Interviewer: What does the surface under this binder look like?

Designer: It is mostly greasy, with polar spots at its rim. Strands and helices of the target supply valines, leucines, an isoleucine, a cysteine and a proline, while histidines, serines, a tyrosine and an aspartate sit among or around them. The target is an IS200/IS605 family transposase from Bacteria, and the binder is a nanobody that reaches it with all three CDR loops and some framework.

Interviewer: Here are the two chains, each numbered straight through from its first residue, so the nanobody does not follow an antibody scheme.

Target: MDENTHDWRTGRHVVYELHAHIVFVTKYRRKVMTPRVAKLLEETFGEVCERFECELEEFETDKDHAHLLVAYPPKTQLSTLVMSLKTNSSKRVREQDWPEVRQALRGDHFWSPSYCIVSCGGAPLEIVREYIRDQQKPNRKYRRKTNE

Starting binder: QVQLVESGGGSVQAGGSLRLSCAASGSISSLGVVGWFRQAPGKEREGVAALFIAFEIPYYANSVKGRFTVSLDNAKNTVYLQMNSLKPEDTALYYCAAQRRIPGDPSTGRSNVYWGQGTQVTVSA

Backbone model:
Amino acid sequence: MDENTHDWRTGRHVVYELHAHIVFVTKYRRKVMTPRVAKLLEETFGEVCERFECELEEFETDKDHAHLLVAYPPKTQLSTLVMSLKTNSSKRVREQDWPEVRQALRGDHFWSPSYCIVSCGGAPLEIVREYIRDQQKPNRKYRRKTNE
Amino acid sequence: QVQLVESGGGSVQAGGSLRLSCAASGSISSLGVVGWFRQAPGKEREGVAALFIAFEIPYYANSVKGRFTVSLDNAKNTVYLQMNSLKPEDTALYYCAAQRRIPGDPSTGRSNVYWGQGTQVTVSA
Repeated sequence: MDENTHDWRTGRHVVYELHAHIVFVTKYRRKVMTPRVAKLLEETFGEVCERFECELEEFETDKDHAHLLVAYPPKTQLSTLVMSLKTNSSKRVREQDWPEVRQALRGDHFWSPSYCIVSCGGAPLEIVREYIRDQQKPNRKYRRKTNE
Repeated sequence: QVQLVESGGGSVQAGGSLRLSCAASGSISSLGVVGWFRQAPGKEREGVAALFIAFEIPYYANSVKGRFTVSLDNAKNTVYLQMNSLKPEDTALYYCAAQRRIPGDPSTGRSNVYWGQGTQVTVSA
């Protein structure tokens, strides 16, 4: 049965996409990643990735950082993508004027100027990817208790 | 070129603790991520924990979450794996591995994985 994956089956041995883990931290490590902030970040990052002909494959936040897994074609300039991700997301979040963000940052920048990128395909990053996927599943933390 | 050297392995009874070290030959700040792996005889190598160096963000396999802690001592160029509440099934050869950070505009998009030689951990019942 070739459900909704038949477009993938027309792929080949040749890899046309690259994958990178991108990590942003908030200015001063402020804990501003509320559910509504995280949702707006995910929407904005997805839209920016689409404009760059990239795909936001995975997204996770925790308190003071965001972790993105992005699929991109080899010609993509990652530094330009990162700048657009940070600039657009910061602008949209600040436009909401939500009190948890305003009070924590007091008009300062949303993101720290630094970021980290590590290319996929290495064994250490598979540990990270498995963790992120486990965090995104509903009720994952309680499934172990209901068995046997 | 980064060389990684593990140390701190040994024998301990179940319930005990050990701390493993992964010392890097160059500046550890040039690495993007460091991971810990283990392999028991006759089993496949499995991931245990990872640390994003720049921001010290840790990740754990479910089998060790809550018992193991990964941390960084930047001054000593070393990543640690603190292993508590050890069980006989934690017996394995433990390795660290690392990948470098990508510059903001990498043409290749790949980086080498650097591996250590491993340090043996044995947990007796």

Designer: One caution: structures and outcomes here are all computed, and no laboratory affinity measurement supports any of them.

Interviewer: Start in CDR2, with F55L/Y59M. How is the predicted favourability of binding affected?

Designer: It goes down. In the baseline, binder F55 packs against target V23, V25, Y115 and C116, and binder Y59 hydrogen-bonds to target H67 while resting on V128 and Y131. L55 keeps most of its greasy contacts and its backbone gains a hydrogen bond to target R29. M59 loses the bond to H67 and touches H21 and Y131 instead. Losing tyrosine's polar group may be the cost, though the pair can't be separated.

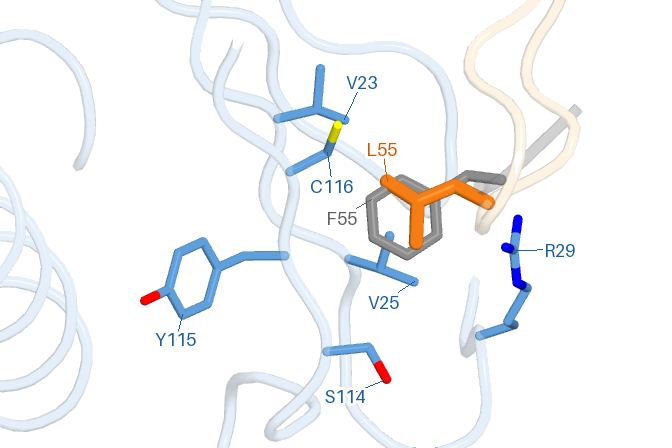
F55L of the F55L/Y59M variant near target V23, V25, R29, S114, Y115 and C116, with the old side chain gray, the new one orange and the target's residues blue. These views use one predicted model apiece and draw its polar contacts as dashes; some don't hold up in repeat predictions, and the text doesn't count them.

Interviewer: Next is G32A/G104D, one edit in CDR1 and one in CDR3. Does it bring about stronger predicted binding than the baseline?

Designer: No; predicted binding about matches it, so the baseline stays. Binder G32 lies close to target C116 and V118, and A32 packs on V118. G104 pairs backbone to backbone with target S79, whereas D104 has no steady contact. Binder Q99 and R101 also lose hydrogen bonds to the target's backbone, at S119 and Y115. With so much lost, the contacts don't explain the flat result.

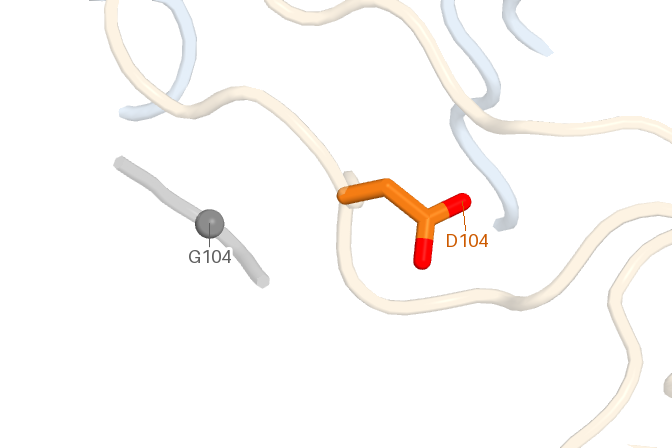
G104D of the G32A/G104D variant, with the old binder laid onto the new pose and no target residue close enough to be drawn.

Interviewer: And F52I, in CDR2: does the binder attach to the target better than before?

Designer: Yes, it is predicted to attach better. F52 spreads over target V23, H67, C116, L125 and V128; I52 keeps only V23 and C116. Elsewhere, the side chain of binder Q99 gains a hydrogen bond to the backbone of target L125, and V113 leaves G122. Isoleucine is still greasy, which suits this patch, but the contact list alone would not have forecast a gain. The baseline now carries I52.

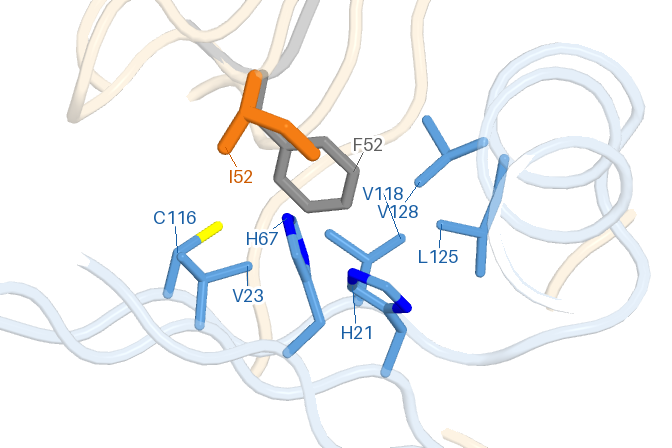
F52I near target H21, V23, H67, C116, V118, L125 and V128.

Interviewer: G35P sits at the end of CDR1. Does it raise, lower or preserve predicted binding?

Designer: It lowers it, by a wide margin. Residue 35 only grazes target P124 and I127, before and after. The damage shows in its neighbors: binder V33 lets go of P124, A50 of I127 and Q99 of G122. Proline is rigid, so it probably disturbs the binder's own loop.

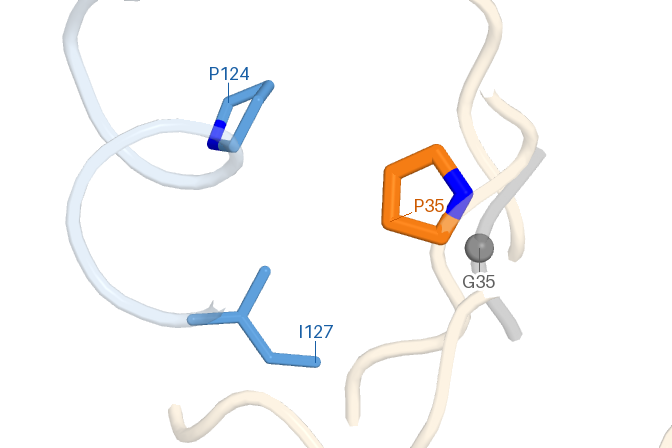
G35P near target P124 and I127.

Interviewer: A97F is at the start of CDR3. Which direction does predicted binding move?

Designer: Downward, and far. A97 merely grazes target P124, while F97 packs on it. Yet binder V33 loses P124, A50 loses I127, and Y59 trades V128 for H21. The likeliest reading is that a large ring crowds out neighbors that were already well placed.

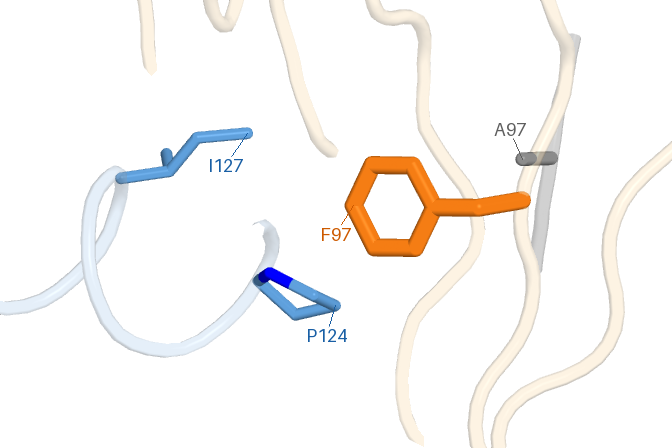
A97F near target P124 and I127.

Interviewer: One position along, A98H. What happens to the predicted favourability of binding?

Designer: It goes down. H98 grazes target P124 just as A98 does, and binder V113 even picks up G122. Nothing in the contacts accounts for the drop.

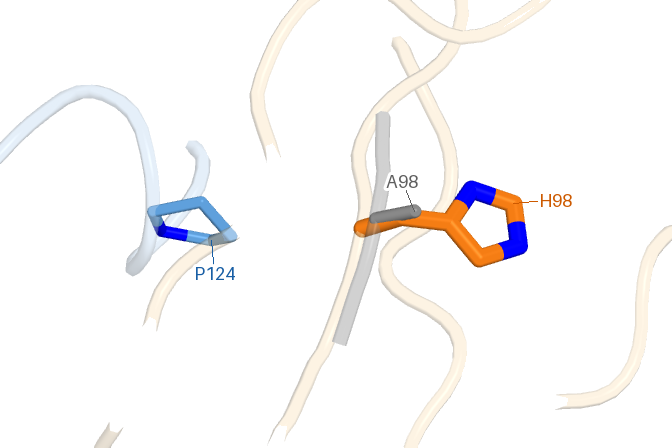
A98H near target P124.

Interviewer: Now A50L/R101T, pairing CDR2 with CDR3. Is predicted binding stronger than the baseline's?

Designer: No, it weakens greatly. A50 packs on target I127, but the larger L50 only grazes I127 and V128. The side chain of R101 hydrogen-bonds to the backbone of target Y115, and T101 has just loose contact with C116, I117 and V118. Binder V33, F55 and Q99 each lose a contact too. Leucine's extra bulk may be too much beside I127, but the variant doesn't say which edit does the harm.

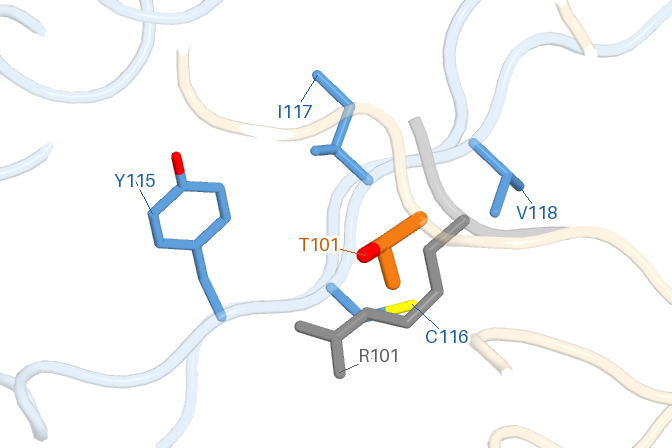
R101T of the A50L/R101T variant near target Y115, C116, I117 and V118.

Interviewer: F55V/P106S returns to CDR2 and adds a CDR3 edit. Does the binder attach better than before?

Designer: Yes, by prediction it does. In this baseline F55 covers target V23, V25, S114, Y115 and C116, and its backbone hydrogen-bonds to R29. V55 holds only V25 and S114. P106 has no steady contact, and S106 brushes L78. Meanwhile binder I52 gains V128, and the side chain of S111 gains a hydrogen bond to the backbone of S119. Perhaps a smaller greasy residue at 55 lets its neighbors settle, but the credit belongs to the pair. Both edits join the baseline.

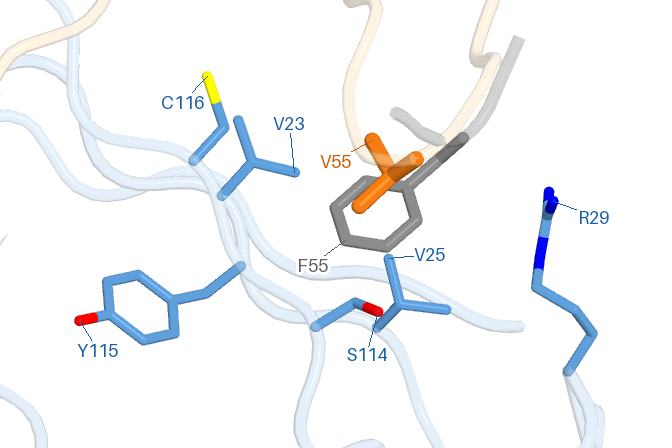
F55V of the F55V/P106S variant near target V23, V25, R29, S114, Y115 and C116.

Interviewer: With Y59M/R101L, is predicted binding raised, lowered or preserved?

Designer: Lowered, by a lot. M59 still packs on target H67, V128 and Y131 but drops the hydrogen bond Y59 makes to H67. R101 only grazes I117, while L101 packs on C116. Binder I52 loses V128, and Q99 loses its bond to the backbone of L125. Methionine can't replace tyrosine's hydroxyl, which may matter here, though R101L is a possible culprit as well.

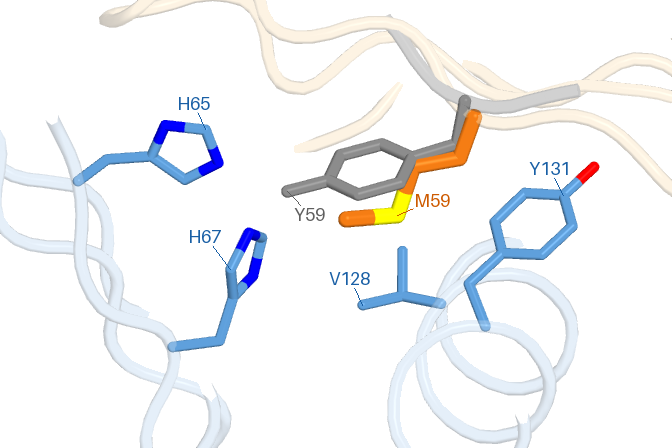
Y59M of the Y59M/R101L variant near target H65, H67, V128 and Y131.

Interviewer: A97V puts a different side chain at 97. Which way does predicted binding go?

Designer: Nowhere much; it stays about flat, and the baseline is kept. V97 packs on target P124, where A97 only grazes it. Against that, binder F37 loses P124, and Q99 loses both G122 and its bond to the backbone of L125. Gains and losses may cancel, with valine small enough to be tolerated.

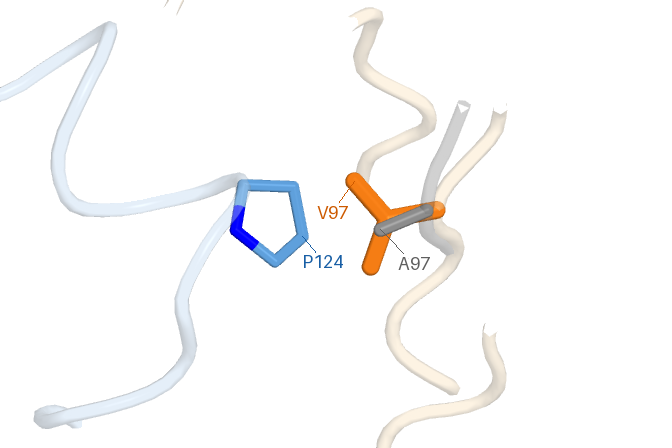
A97V near target P124.

Interviewer: In the middle of CDR3, how does I102W affect the predicted favourability of binding?

Designer: It is more or less unaffected, so I102 remains. I102 packs on target L78, I117, V118 and S119 and pairs backbone to backbone with I117. W102 keeps that pairing along with L78 and I117, adds S79, and gives up V118 and S119. Binder G104 loses its backbone bonds to S79, while V113 gains G122. Tryptophan is also greasy, which may be why the swap costs little.

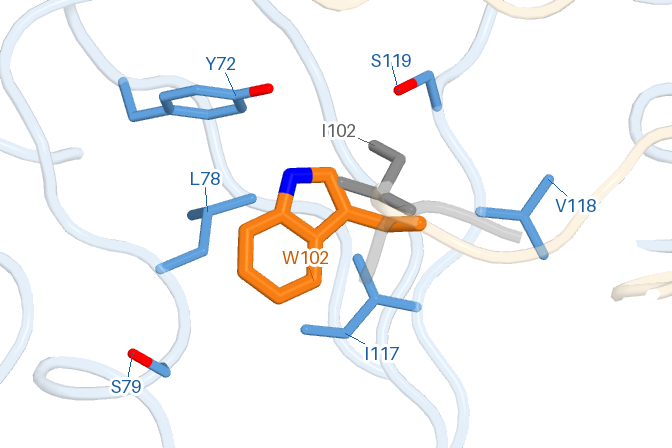
I102W near target Y72, L78, S79, I117, V118 and S119.

Interviewer: I57V/R101D combines CDR2 and CDR3. Stronger than the baseline?

Designer: No, predicted binding weakens. V57 packs on target H65 just as I57 does. D101 grazes C116, I117 and V118, where R101 grazes I117 alone. Nearby, S111's side chain loses its bond to the backbone of S119, while G109's backbone gains one to the same residue. Swapping a positive charge for a negative one is the more drastic change and may be the cause, but the pair leaves that open.

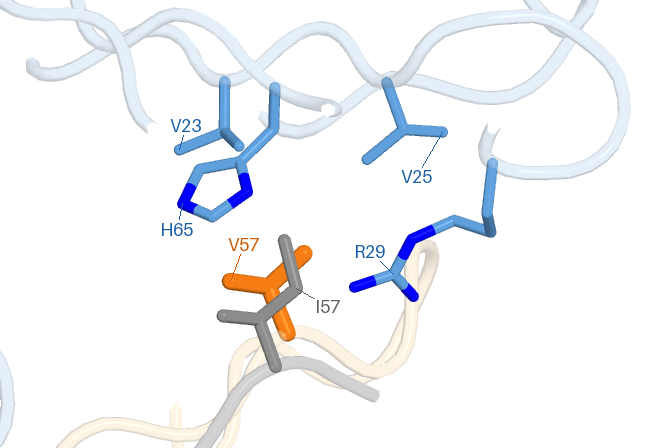
I57V of the I57V/R101D variant near target V23, V25, R29 and H65.

Interviewer: Q99N/I102V falls entirely within CDR3. Does the binder attach better?

Designer: No, it is predicted to attach far less well. Q99 packs on target V118, G122 and P124, and its side chain hydrogen-bonds to the backbone of S119 and L125. N99 makes none of those bonds and only grazes the surface. V102 holds its backbone pairing with I117 and loses just L78. Asparagine is shorter and may not reach, though the two edits are tested together.

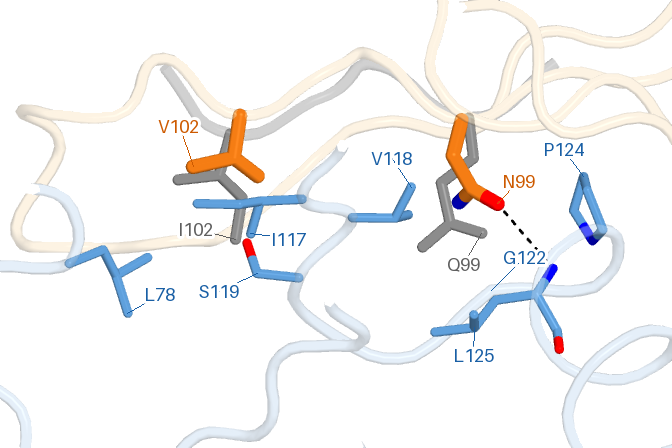
Q99N/I102V near target L78, I117, V118, S119, G122, P124 and L125.

Interviewer: Q99W/D105T tries another residue at 99. Raised, lowered or preserved?

Designer: Lowered, again by a large margin in the predictions. The model can't place this variant reliably, so its new contacts can't be read. What is at stake is Q99's packing and its two bonds to the target's backbone; D105 only grazes Q77 and S79. Tryptophan is much bulkier and lacks glutamine's amide, a plausible problem, but D105T may contribute.

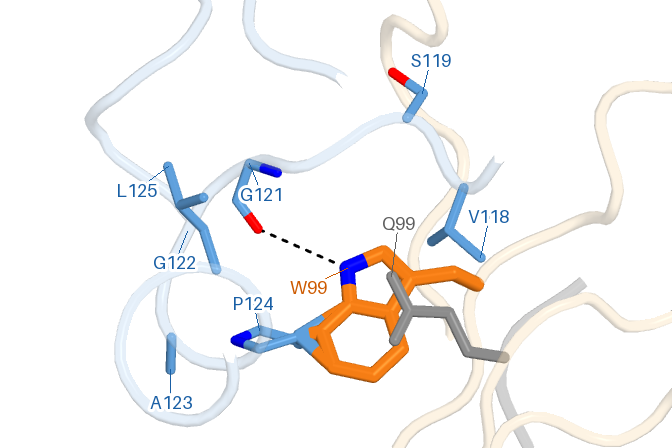
Q99W of the Q99W/D105T variant near target V118, S119, G121, G122, A123, P124 and L125.

Interviewer: V33I/G104P joins CDR1 to CDR3. Which direction does predicted binding move?

Designer: Upward. I33 keeps V33's packing on target V118 and P124 and adds L125. P104 gives up G104's backbone bonds to S79 and only grazes Q77 and S79. Binder I52 gains V23, Y59 gains a hydrogen bond to H65, and S111 packs on V118. Isoleucine's slightly larger greasy side chain may fill the patch better, though G104P shares any credit. The baseline takes on both edits.

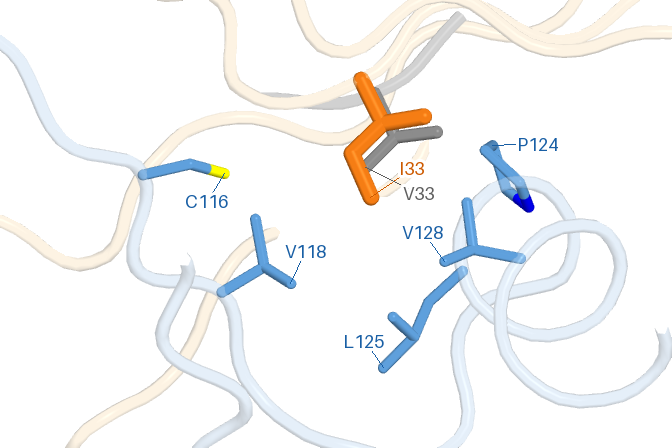
V33I of the V33I/G104P variant near target C116, V118, P124, L125 and V128.

Interviewer: T108F/S111N is further along CDR3. How is the predicted favourability of binding affected?

Designer: It goes down sharply. T108 sits loosely near target L18 and Y72. S111 packs on V118 and S119 and hydrogen-bonds to S119 through both its backbone and its side chain. The variant has no pose that can be trusted, so its contacts stay unknown. Both new side chains are larger and may not fit, but nothing shows which one matters.

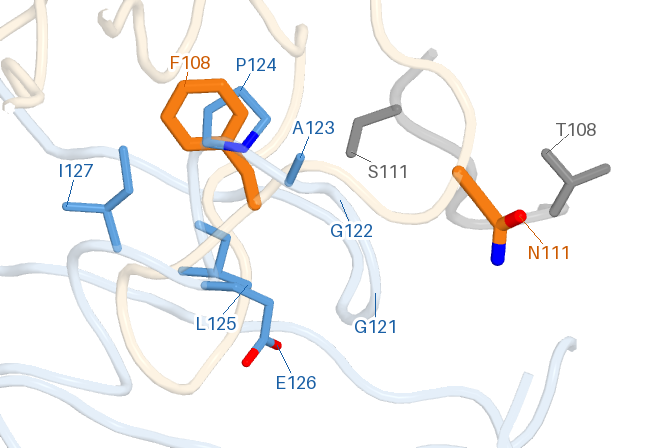
T108F/S111N laid onto the earlier design's pose, near target G121, G122, A123, P124, L125, E126 and I127.

Interviewer: G32S changes CDR1 alone. Is predicted binding stronger?

Designer: No, it is much weaker. S32 grazes target C116, I117 and V118, much as G32 does. Binder V55 gains Y115 and N62 gains a hydrogen bond to D134, but I33 loses L125 and I52 loses both V23 and V128. A polar side chain set against a greasy patch is a likely cause. Alanine at this position, tested with G104D, was about neutral.

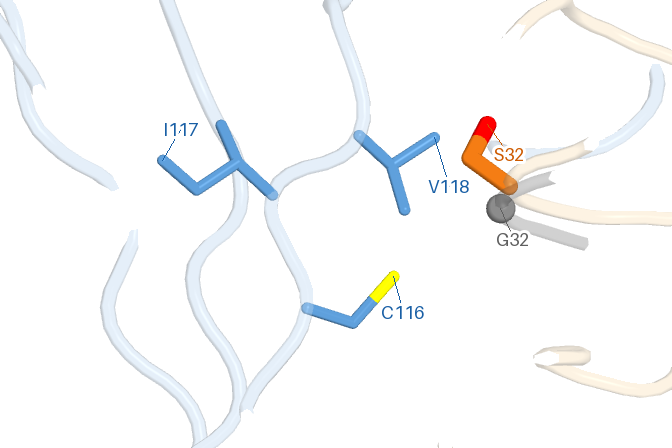
G32S near target C116, I117 and V118.

Interviewer: And S107A/G109A, in CDR3: does the binder attach better than before?

Designer: No, it is predicted to attach less well. Both positions touch the target only lightly, before and after. The clearer change is at binder S111, which loses its packing on V118 and its side chain's bond to the backbone of S119. The edits may unsettle that neighbor, but neither can be blamed alone.

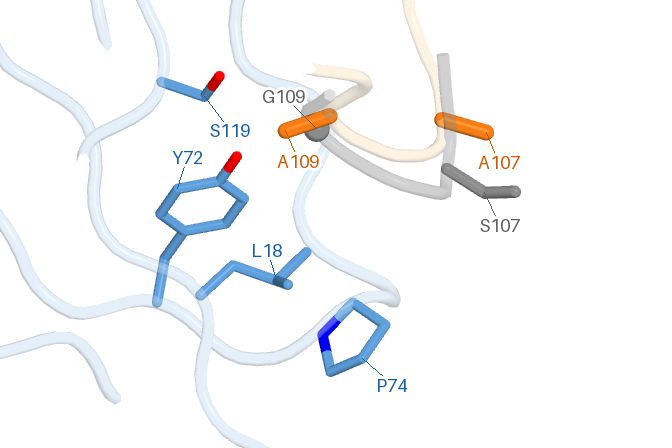
S107A/G109A near target L18, Y72, P74 and S119.

Interviewer: So which design stands as the best overall?

Designer: The one carrying V33I, F52I, F55V, G104P and P106S, predicted to bind far better than the starting binder.

Final binder: QVQLVESGGGSVQAGGSLRLSCAASGSISSLGIVGWFRQAPGKEREGVAALIIAVEIPYYANSVKGRFTVSLDNAKNTVYLQMNSLKPEDTALYYCAAQRRIPPDSSTGRSNVYWGQGTQVTVSA

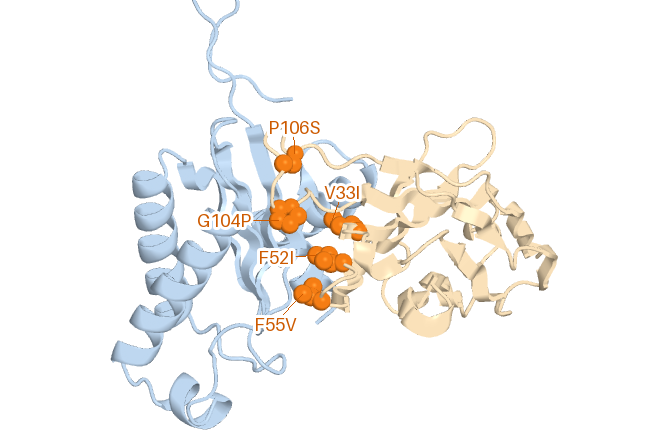
The whole final complex, with the target in pale blue, the binder in pale orange and the side chains that differ from the start as orange spheres.

Interviewer: What does this target want from a binder?

Designer: The predictions favor compact, branched, greasy side chains over the central patch. I52 is the clearest case, since F52I was tested alone: it sits on target V23, C116 and V128. I33 on V118, P124 and L125, and V55 on V25 and S114, fit the same picture, but each arrived with a partner edit. At 102, isoleucine works and tryptophan does about as well.

Interviewer: And the polar positions?

Designer: Keep Y59, which hydrogen-bonds to H65 and H67; both variants with methionine there lose. Keep Q99, whose side chain bonds to the backbone of S119 and L125; asparagine and tryptophan both sit in heavily losing pairs. S111, bonded to S119, also looks worth keeping, on thinner evidence. R101 is a puzzle: every pair that replaces it loses, yet it has little contact in the later designs.

Interviewer: What should a designer avoid?

Designer: Proline at 35, serine at 32 and phenylalanine at 97 are each predicted to be very costly on their own, and histidine at 98 is plainly unfavorable. Valine at 97 is tolerated, so size seems to matter there. Leucine at 50 is suspect, but only as part of a pair. The backbone pairing of G104 with S79 looks dispensable, since aspartate and proline there appear in a neutral and an improved variant. More contact isn't a reliable guide either: F52I and F55V/P106S both improve the prediction while the edited CDR2 residue touches less of the target.